# A nanobody at a tyrosine patch on an RpiR family regulator

A tyrosine on a beta strand marks this site on the target, an RpiR family transcriptional regulator. Its ring offers a surface for nonpolar side chains and its hydroxyl a hydrogen-bond partner, with charged loops and a helix close by. Every structure and every effect on binding described here comes from computation, not from experiment.

Target sequence: MFSNQVLNQFSELDYEVYNFILKNSEKIPYMTIREFANEAHVSTTTIARFCRKVNCNGFSEFKIRYKMEQESTKPMKQGFDSSSIIDFFQRIETESFHEQLKSIANIIAEKKQIIFLGIGNSGIIAEYASRYFCNIGIFATGINNPMFPINLEFPKESIIIILSVEGETDILIENSELIKQCNSTVVSITNSKNSTLAKISDYNISYYIQRERTVYKKMKVDITSQLPAVYIVEALAKLAVQRKQG

Starting nanobody: EVQLVESGGRLVRTGGSLRLSCAASGYTSGFYITGWFRQAPGKEREVVAAINLRLGDTWYADSVKGRFTISRDNAKNTVYLQMNSLKPEDTAVYYCARPRGGNTLGFGPSDFDYWGQGTQVTVSS

Numbering runs sequentially along each chain, without an antibody scheme. The target's tyrosine is Y203, and around it gather the binder's I33 from CDR1, N52, L55 and D57 from CDR2, and L105 from CDR3. Each variant is made from the baseline, the best design so far, and compared with it.

## CDR3 along the strand

N103F+D111G, both in CDR3, is computed to be strongly unfavorable. In the baseline, the binder's N103 hydrogen-bonds to the backbone of target S201 and pairs its own backbone with target N204, while binder D111 bonds to target S96. Both swaps remove polar groups, but the variant cannot be placed reliably, and the cost cannot be divided between them.

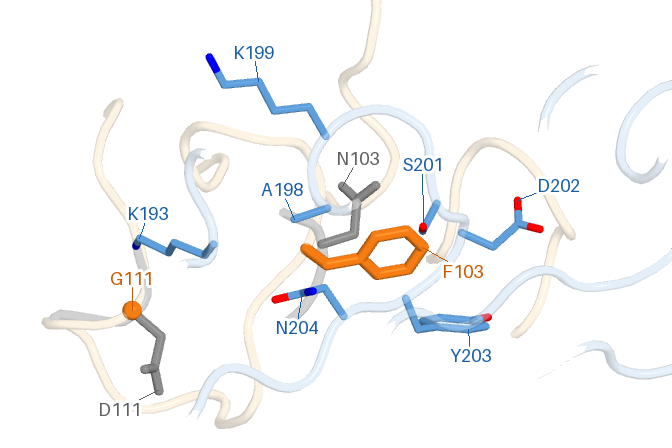
N103F+D111G laid onto the baseline pose near target S201, Y203 and N204, with old side chains gray, new ones orange and target residues blue. Throughout, dashed lines are the polar contacts of just the one model drawn; the discussion ignores those that don't recur across predictions.

N103R+G106D is computed to be unfavorable. The binder's R103 only grazes target D202, Y203 and N204, losing the asparagine's hydrogen bonds, while D106 rests against target Q100, which glycine only skimmed. Elsewhere, binder G102 moves its backbone bond from target K193 to K199, binder D111 trades target S96 for a salt bridge with K193, and binder L55 leaves target Y203. Arginine may be too long for this spot, though the paired swap clouds that inference.

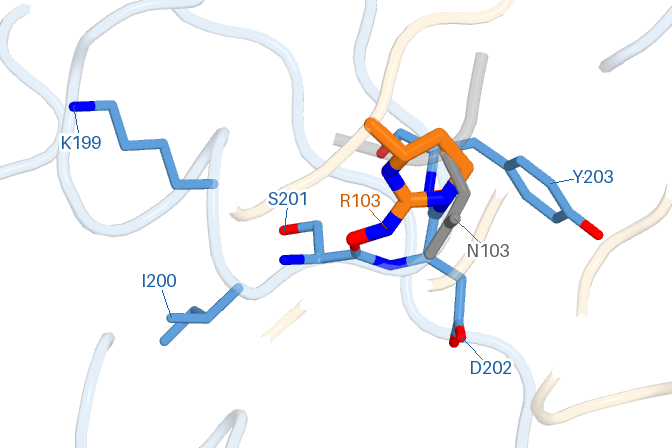
N103R beside target S201, D202 and Y203.

## CDR2 at the charged loops

For R54E, in CDR2, the computed effect is strongly unfavorable. The binder's R54 forms a salt bridge with target D202, lies against target K180 and hydrogen-bonds to the backbones of K180 and S184. The variant has no dependable pose, but glutamate cannot donate those bonds and would probably repel D202.

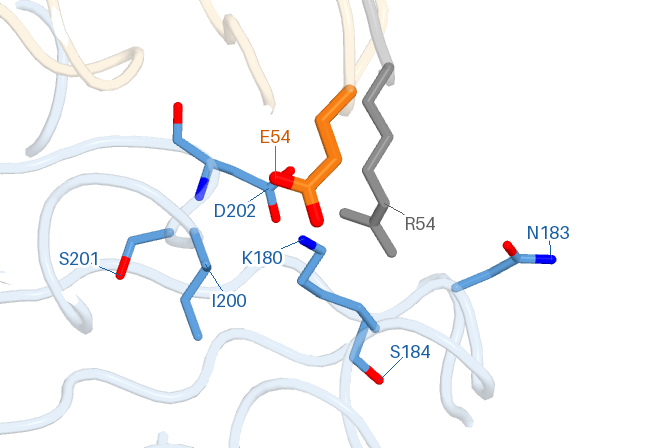
R54E laid onto the baseline pose among target K180, S184 and D202.

R54Q is also computed to be strongly unfavorable, again with no trustworthy placement. Glutamine is neutral, so repulsion from target D202 cannot explain both results. The site seems to call for arginine's positive charge, reach and hydrogen-bond donors.

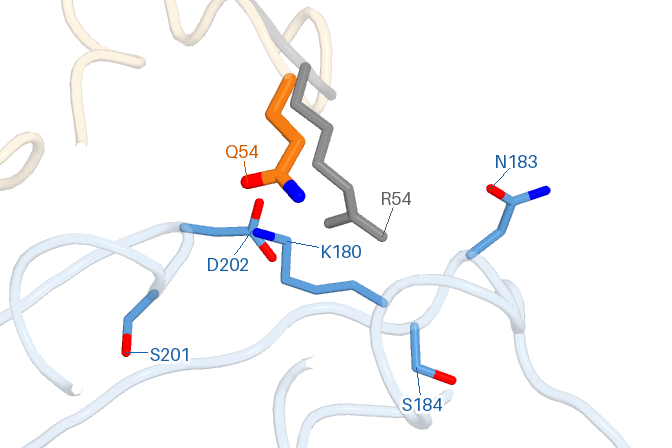
R54Q overlaid on the baseline pose near target K180, S184 and D202.

## Between strand and helix

The CDR3 pair L105N+S110Y is computed to be highly unfavorable. The binder's L105 nestles between target Y203 and the target's helical Q100, S103 and I104, whereas binder S110 only brushes target K193. A polar amide plausibly suits the leucine's niche poorly, but the pose is unresolved and the bulky tyrosine could contribute.

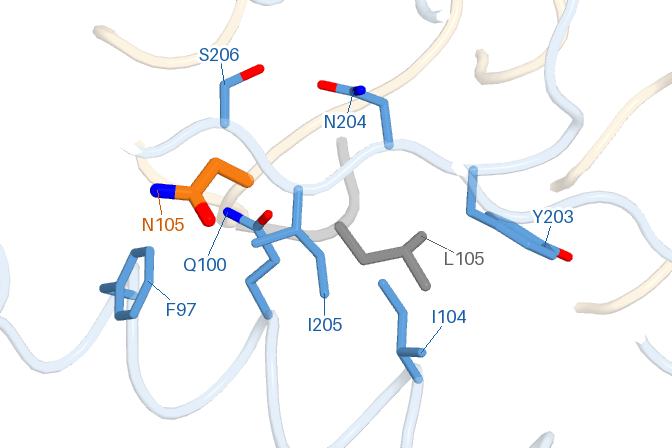
L105N laid onto the baseline pose near target Q100, I104 and Y203.

On its own, N103Y is computed to be strongly unfavorable. No reliable pose emerges to show what becomes of the bonds to target S201 and N204. This variant isolates binder position 103, and together with the phenylalanine and arginine results it suggests that a compact polar side chain fits best against the target's backbone.

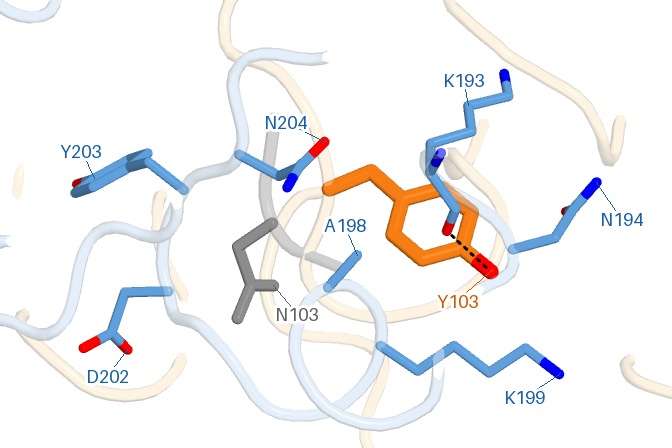
N103Y near target K193, D202, Y203 and N204.

L55P+G106D comes out as strongly unfavorable in the computation. The binder's L55 covers target T185, D202 and Y203, while G106 sits lightly by target S96 and Q100. Proline offers less nonpolar reach and constrains the backbone, which might disturb CDR2, but the placement is uncertain and neither swap is isolated. The starting design remains the baseline.

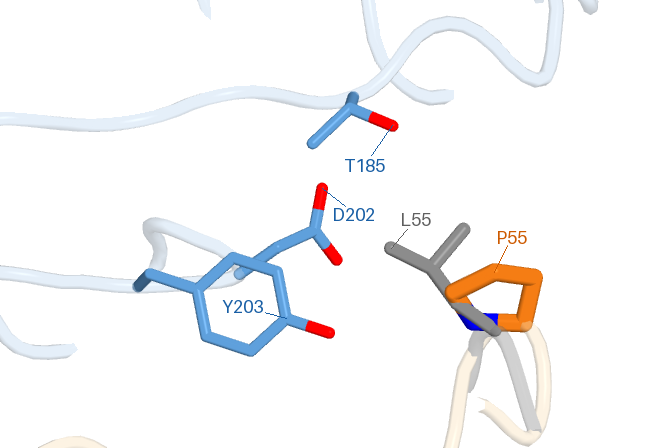
L55P overlaid on the baseline pose beside target T185, D202 and Y203.

G108S, in CDR3, is computed to be favorable. Serine makes only glancing contact with target S96, just as glycine does, so the contacts do not explain the gain. The swap joins the baseline.

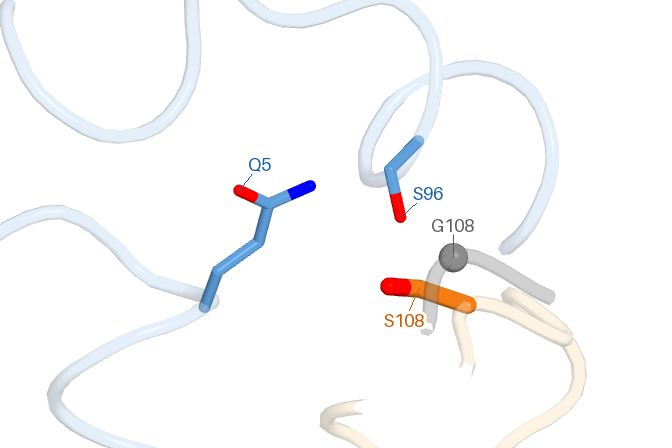
G108S with target Q5 and S96.

R54K+L105Y is computed to be strongly unfavorable and is set aside. Lysine keeps the charge that binder R54 presents to target D202, but lacks the broad guanidinium group that bonds to the target's backbone. Tyrosine may crowd the space binder L105 fills by target I104 and Y203. Without a credible pose, either explanation is possible.

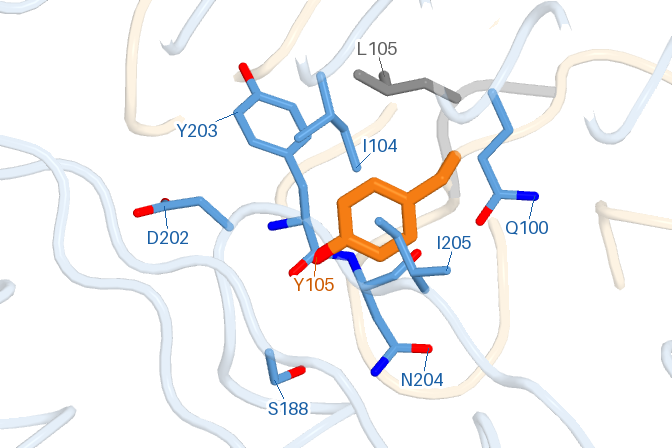
L105Y laid onto the baseline pose near target Q100, I104 and Y203.

F31S+G106D is computed to be favorable, and both swaps are carried forward. Binder position 31, in CDR1, has no lasting target contact before or after. In CDR3, D106 replaces glycine's faint contacts with a salt bridge to target K23 and a hydrogen bond to target S96. Binder T104 also settles against target K193 and N204, and binder P109 against target H41, although binder N103 eases off target D202. The aspartate is the more visible explanation, but it is not tested alone.

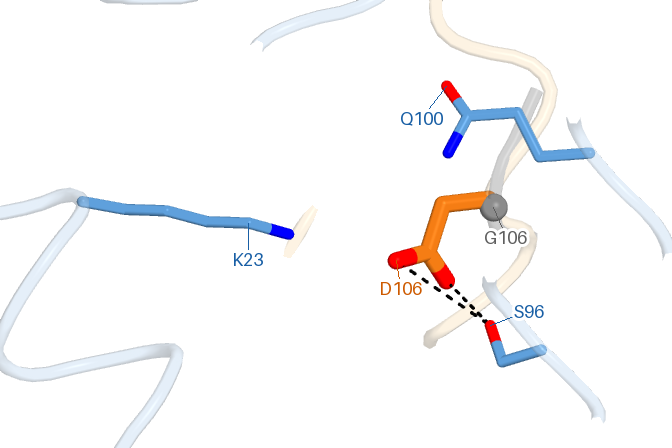
G106D near target K23, S96 and Q100, with the old binder laid onto the new pose.

## Around the tyrosine ring

With L105Q, the computed change is strongly unfavorable. The binder's leucine fits against target Q100, S103, I104 and Y203, while the glutamine variant finds no convincing pose. Because the side chains are similar in size, leucine's nonpolar, branched character probably matters more than bulk alone.

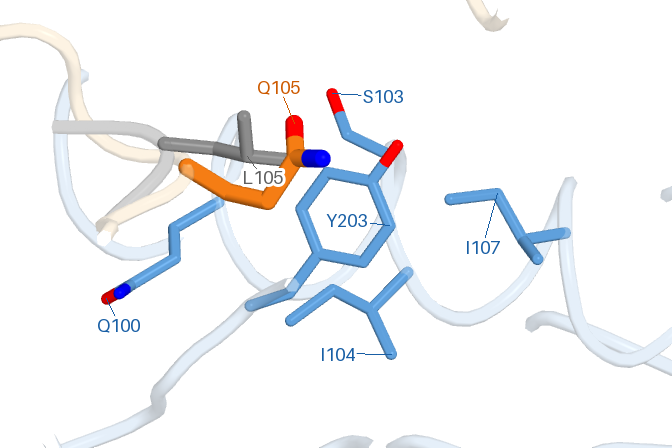
L105Q among target Q100, S103, I104 and Y203.

D57L, in CDR2, is computed to be highly unfavorable. The binder's D57 hydrogen-bonds to target Y203, which a leucine side chain cannot do. The new pose is uncertain, but the likely lesson is that tyrosine needs a polar partner at its hydroxyl as well as cover for its ring.

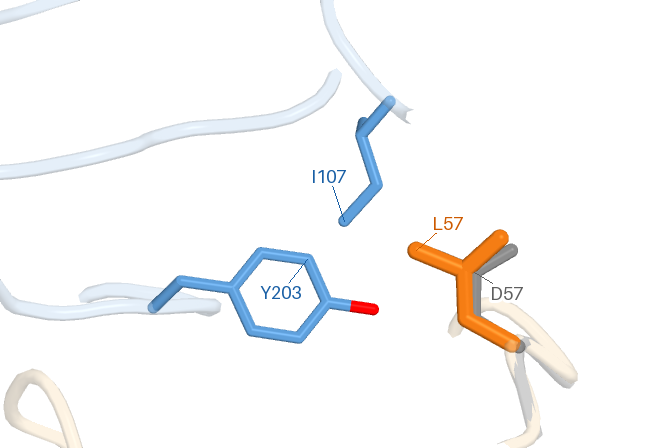
D57L laid onto the baseline pose beside target I107 and Y203.

L55P+D111E is computed to be strongly unfavorable. The binder's P55 still meets target Y203 but gives up T185 and D202, while E111 preserves the salt bridge that D111 now makes with target K23. Binder Y32 loses target K180 and D202, binder N103 shifts its bond from target S201 to D202, and binder R54 sits near the like charge of K180. This pattern points toward proline unsettling its surroundings, without proving it.

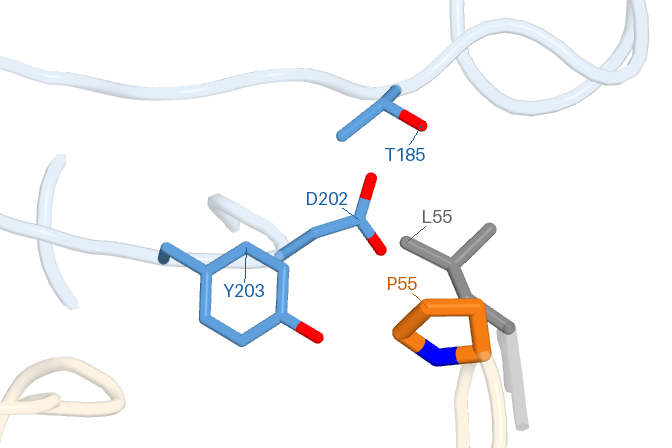
L55P beside target T185, D202 and Y203.

## The polar rim

Computation rates G30V+D106Y as strongly unfavorable. Binder position 30, in CDR1, only skims target K199 with either residue. The binder's Y106 lies against target S96 and Q100 but forfeits the aspartate's salt bridge to K23 and hydrogen bond to S96. Binder P109, S110 and D111 lose their contacts with target H41, A40 and K23 respectively, though binder L105 gains a backbone bond to target Q100. Ring contact appears a poor exchange for these interactions, although valine may share the cost.

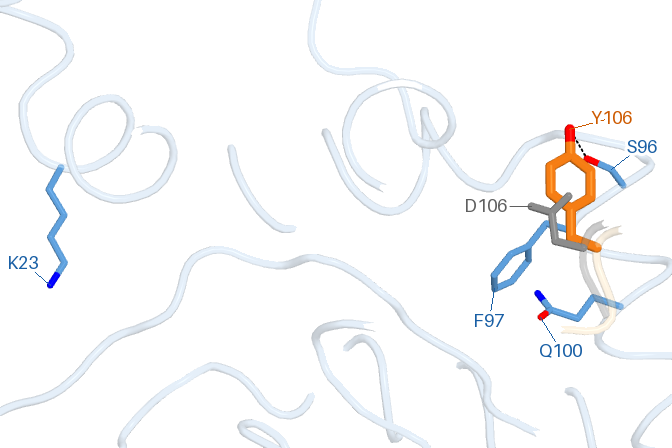
D106Y near target K23, S96 and Q100.

R100G+D111E, in CDR3, is computed to be favorable and becomes the baseline. The binder's R100 has no steady partner on the target, and G100 just reaches target N194. Binder E111, longer than aspartate, moves its salt bridge from target K23 to K193. Binder T104 leaves target K193 and N204 to hydrogen-bond with target Q100, binder N103 and D106 close against target D202 and S96 respectively, and binder N52 loses its hydrogen bond to target Y203. Removing arginine may let the loop resettle, but neither swap can take sole credit.

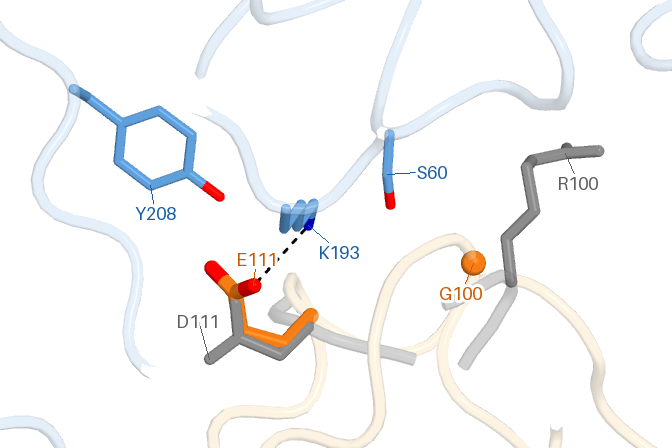
R100G+D111E near target S60, K193 and Y208, with the old binder laid onto the new pose.

Y32S+G101D is computed to be strongly unfavorable and is not kept. In CDR1, the binder's Y32 hydrogen-bonds to target K180 and leans on target D202, whereas serine holds neither. In CDR3, D101 gains a salt bridge with target K199, which glycine only brushes, but the pose shifts. Binder I33 leaves target Y203, and binder N52 and G102 lose their bonds to the backbones of target D202 and K193. Binder R54 also nears the positive charge of target K180. New hydrogen bonds from binder N52 to target Y203 and binder W59 to target S103 apparently do not compensate, and either swap could drive the shift.

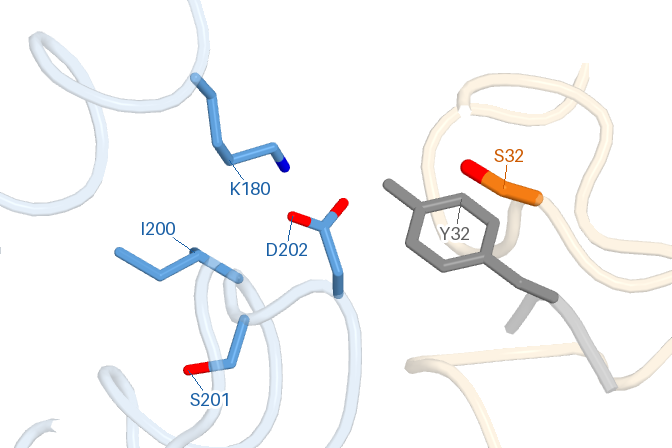
Y32S near target K180, S201 and D202.

## The interface as a whole

The best design carries F31S+R100G+G106D+G108S+D111E. It is computed to be far more favorable than the start, and its interface is predicted with confidence.

Final nanobody: EVQLVESGGRLVRTGGSLRLSCAASGYTSGSYITGWFRQAPGKEREVVAAINLRLGDTWYADSVKGRFTISRDNAKNTVYLQMNSLKPEDTAVYYCARPGGGNTLDFSPSEFDYWGQGTQVTVSS

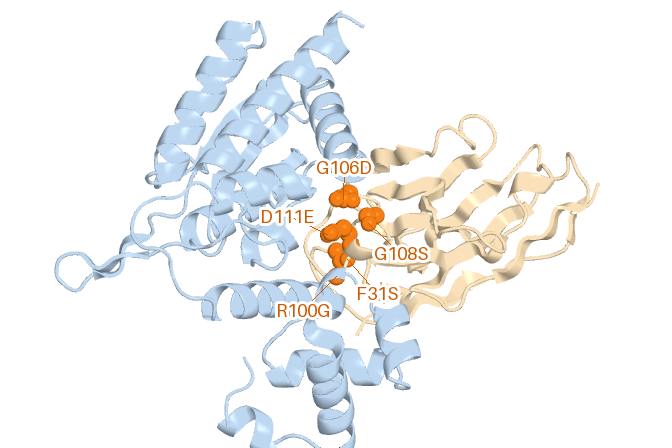
The whole final complex, with the target pale blue, the binder pale orange and side chains that differ from the start as orange spheres.

The predictions favor a binder that surrounds target Y203 with I33, N52, L55, W59 and L105, and meets its hydroxyl with D57. They favor arginine at binder position 54 for target D202 and the nearby loop backbone, compact asparagine at 103 along the strand, and leucine at 105 between strand and helix. At the rim, where the evidence comes from paired swaps, they lean toward tyrosine at binder position 32 and acidic side chains at 106 and 111, near target S96 and K193.

On the binder, they argue against large residues at 103, polar amides at 105, acidic or neutral replacements at 54, a nonpolar residue at 57 and probably proline at 55. A new rim contact is not expected to pay off if it displaces the binder from the target's tyrosine and backbone.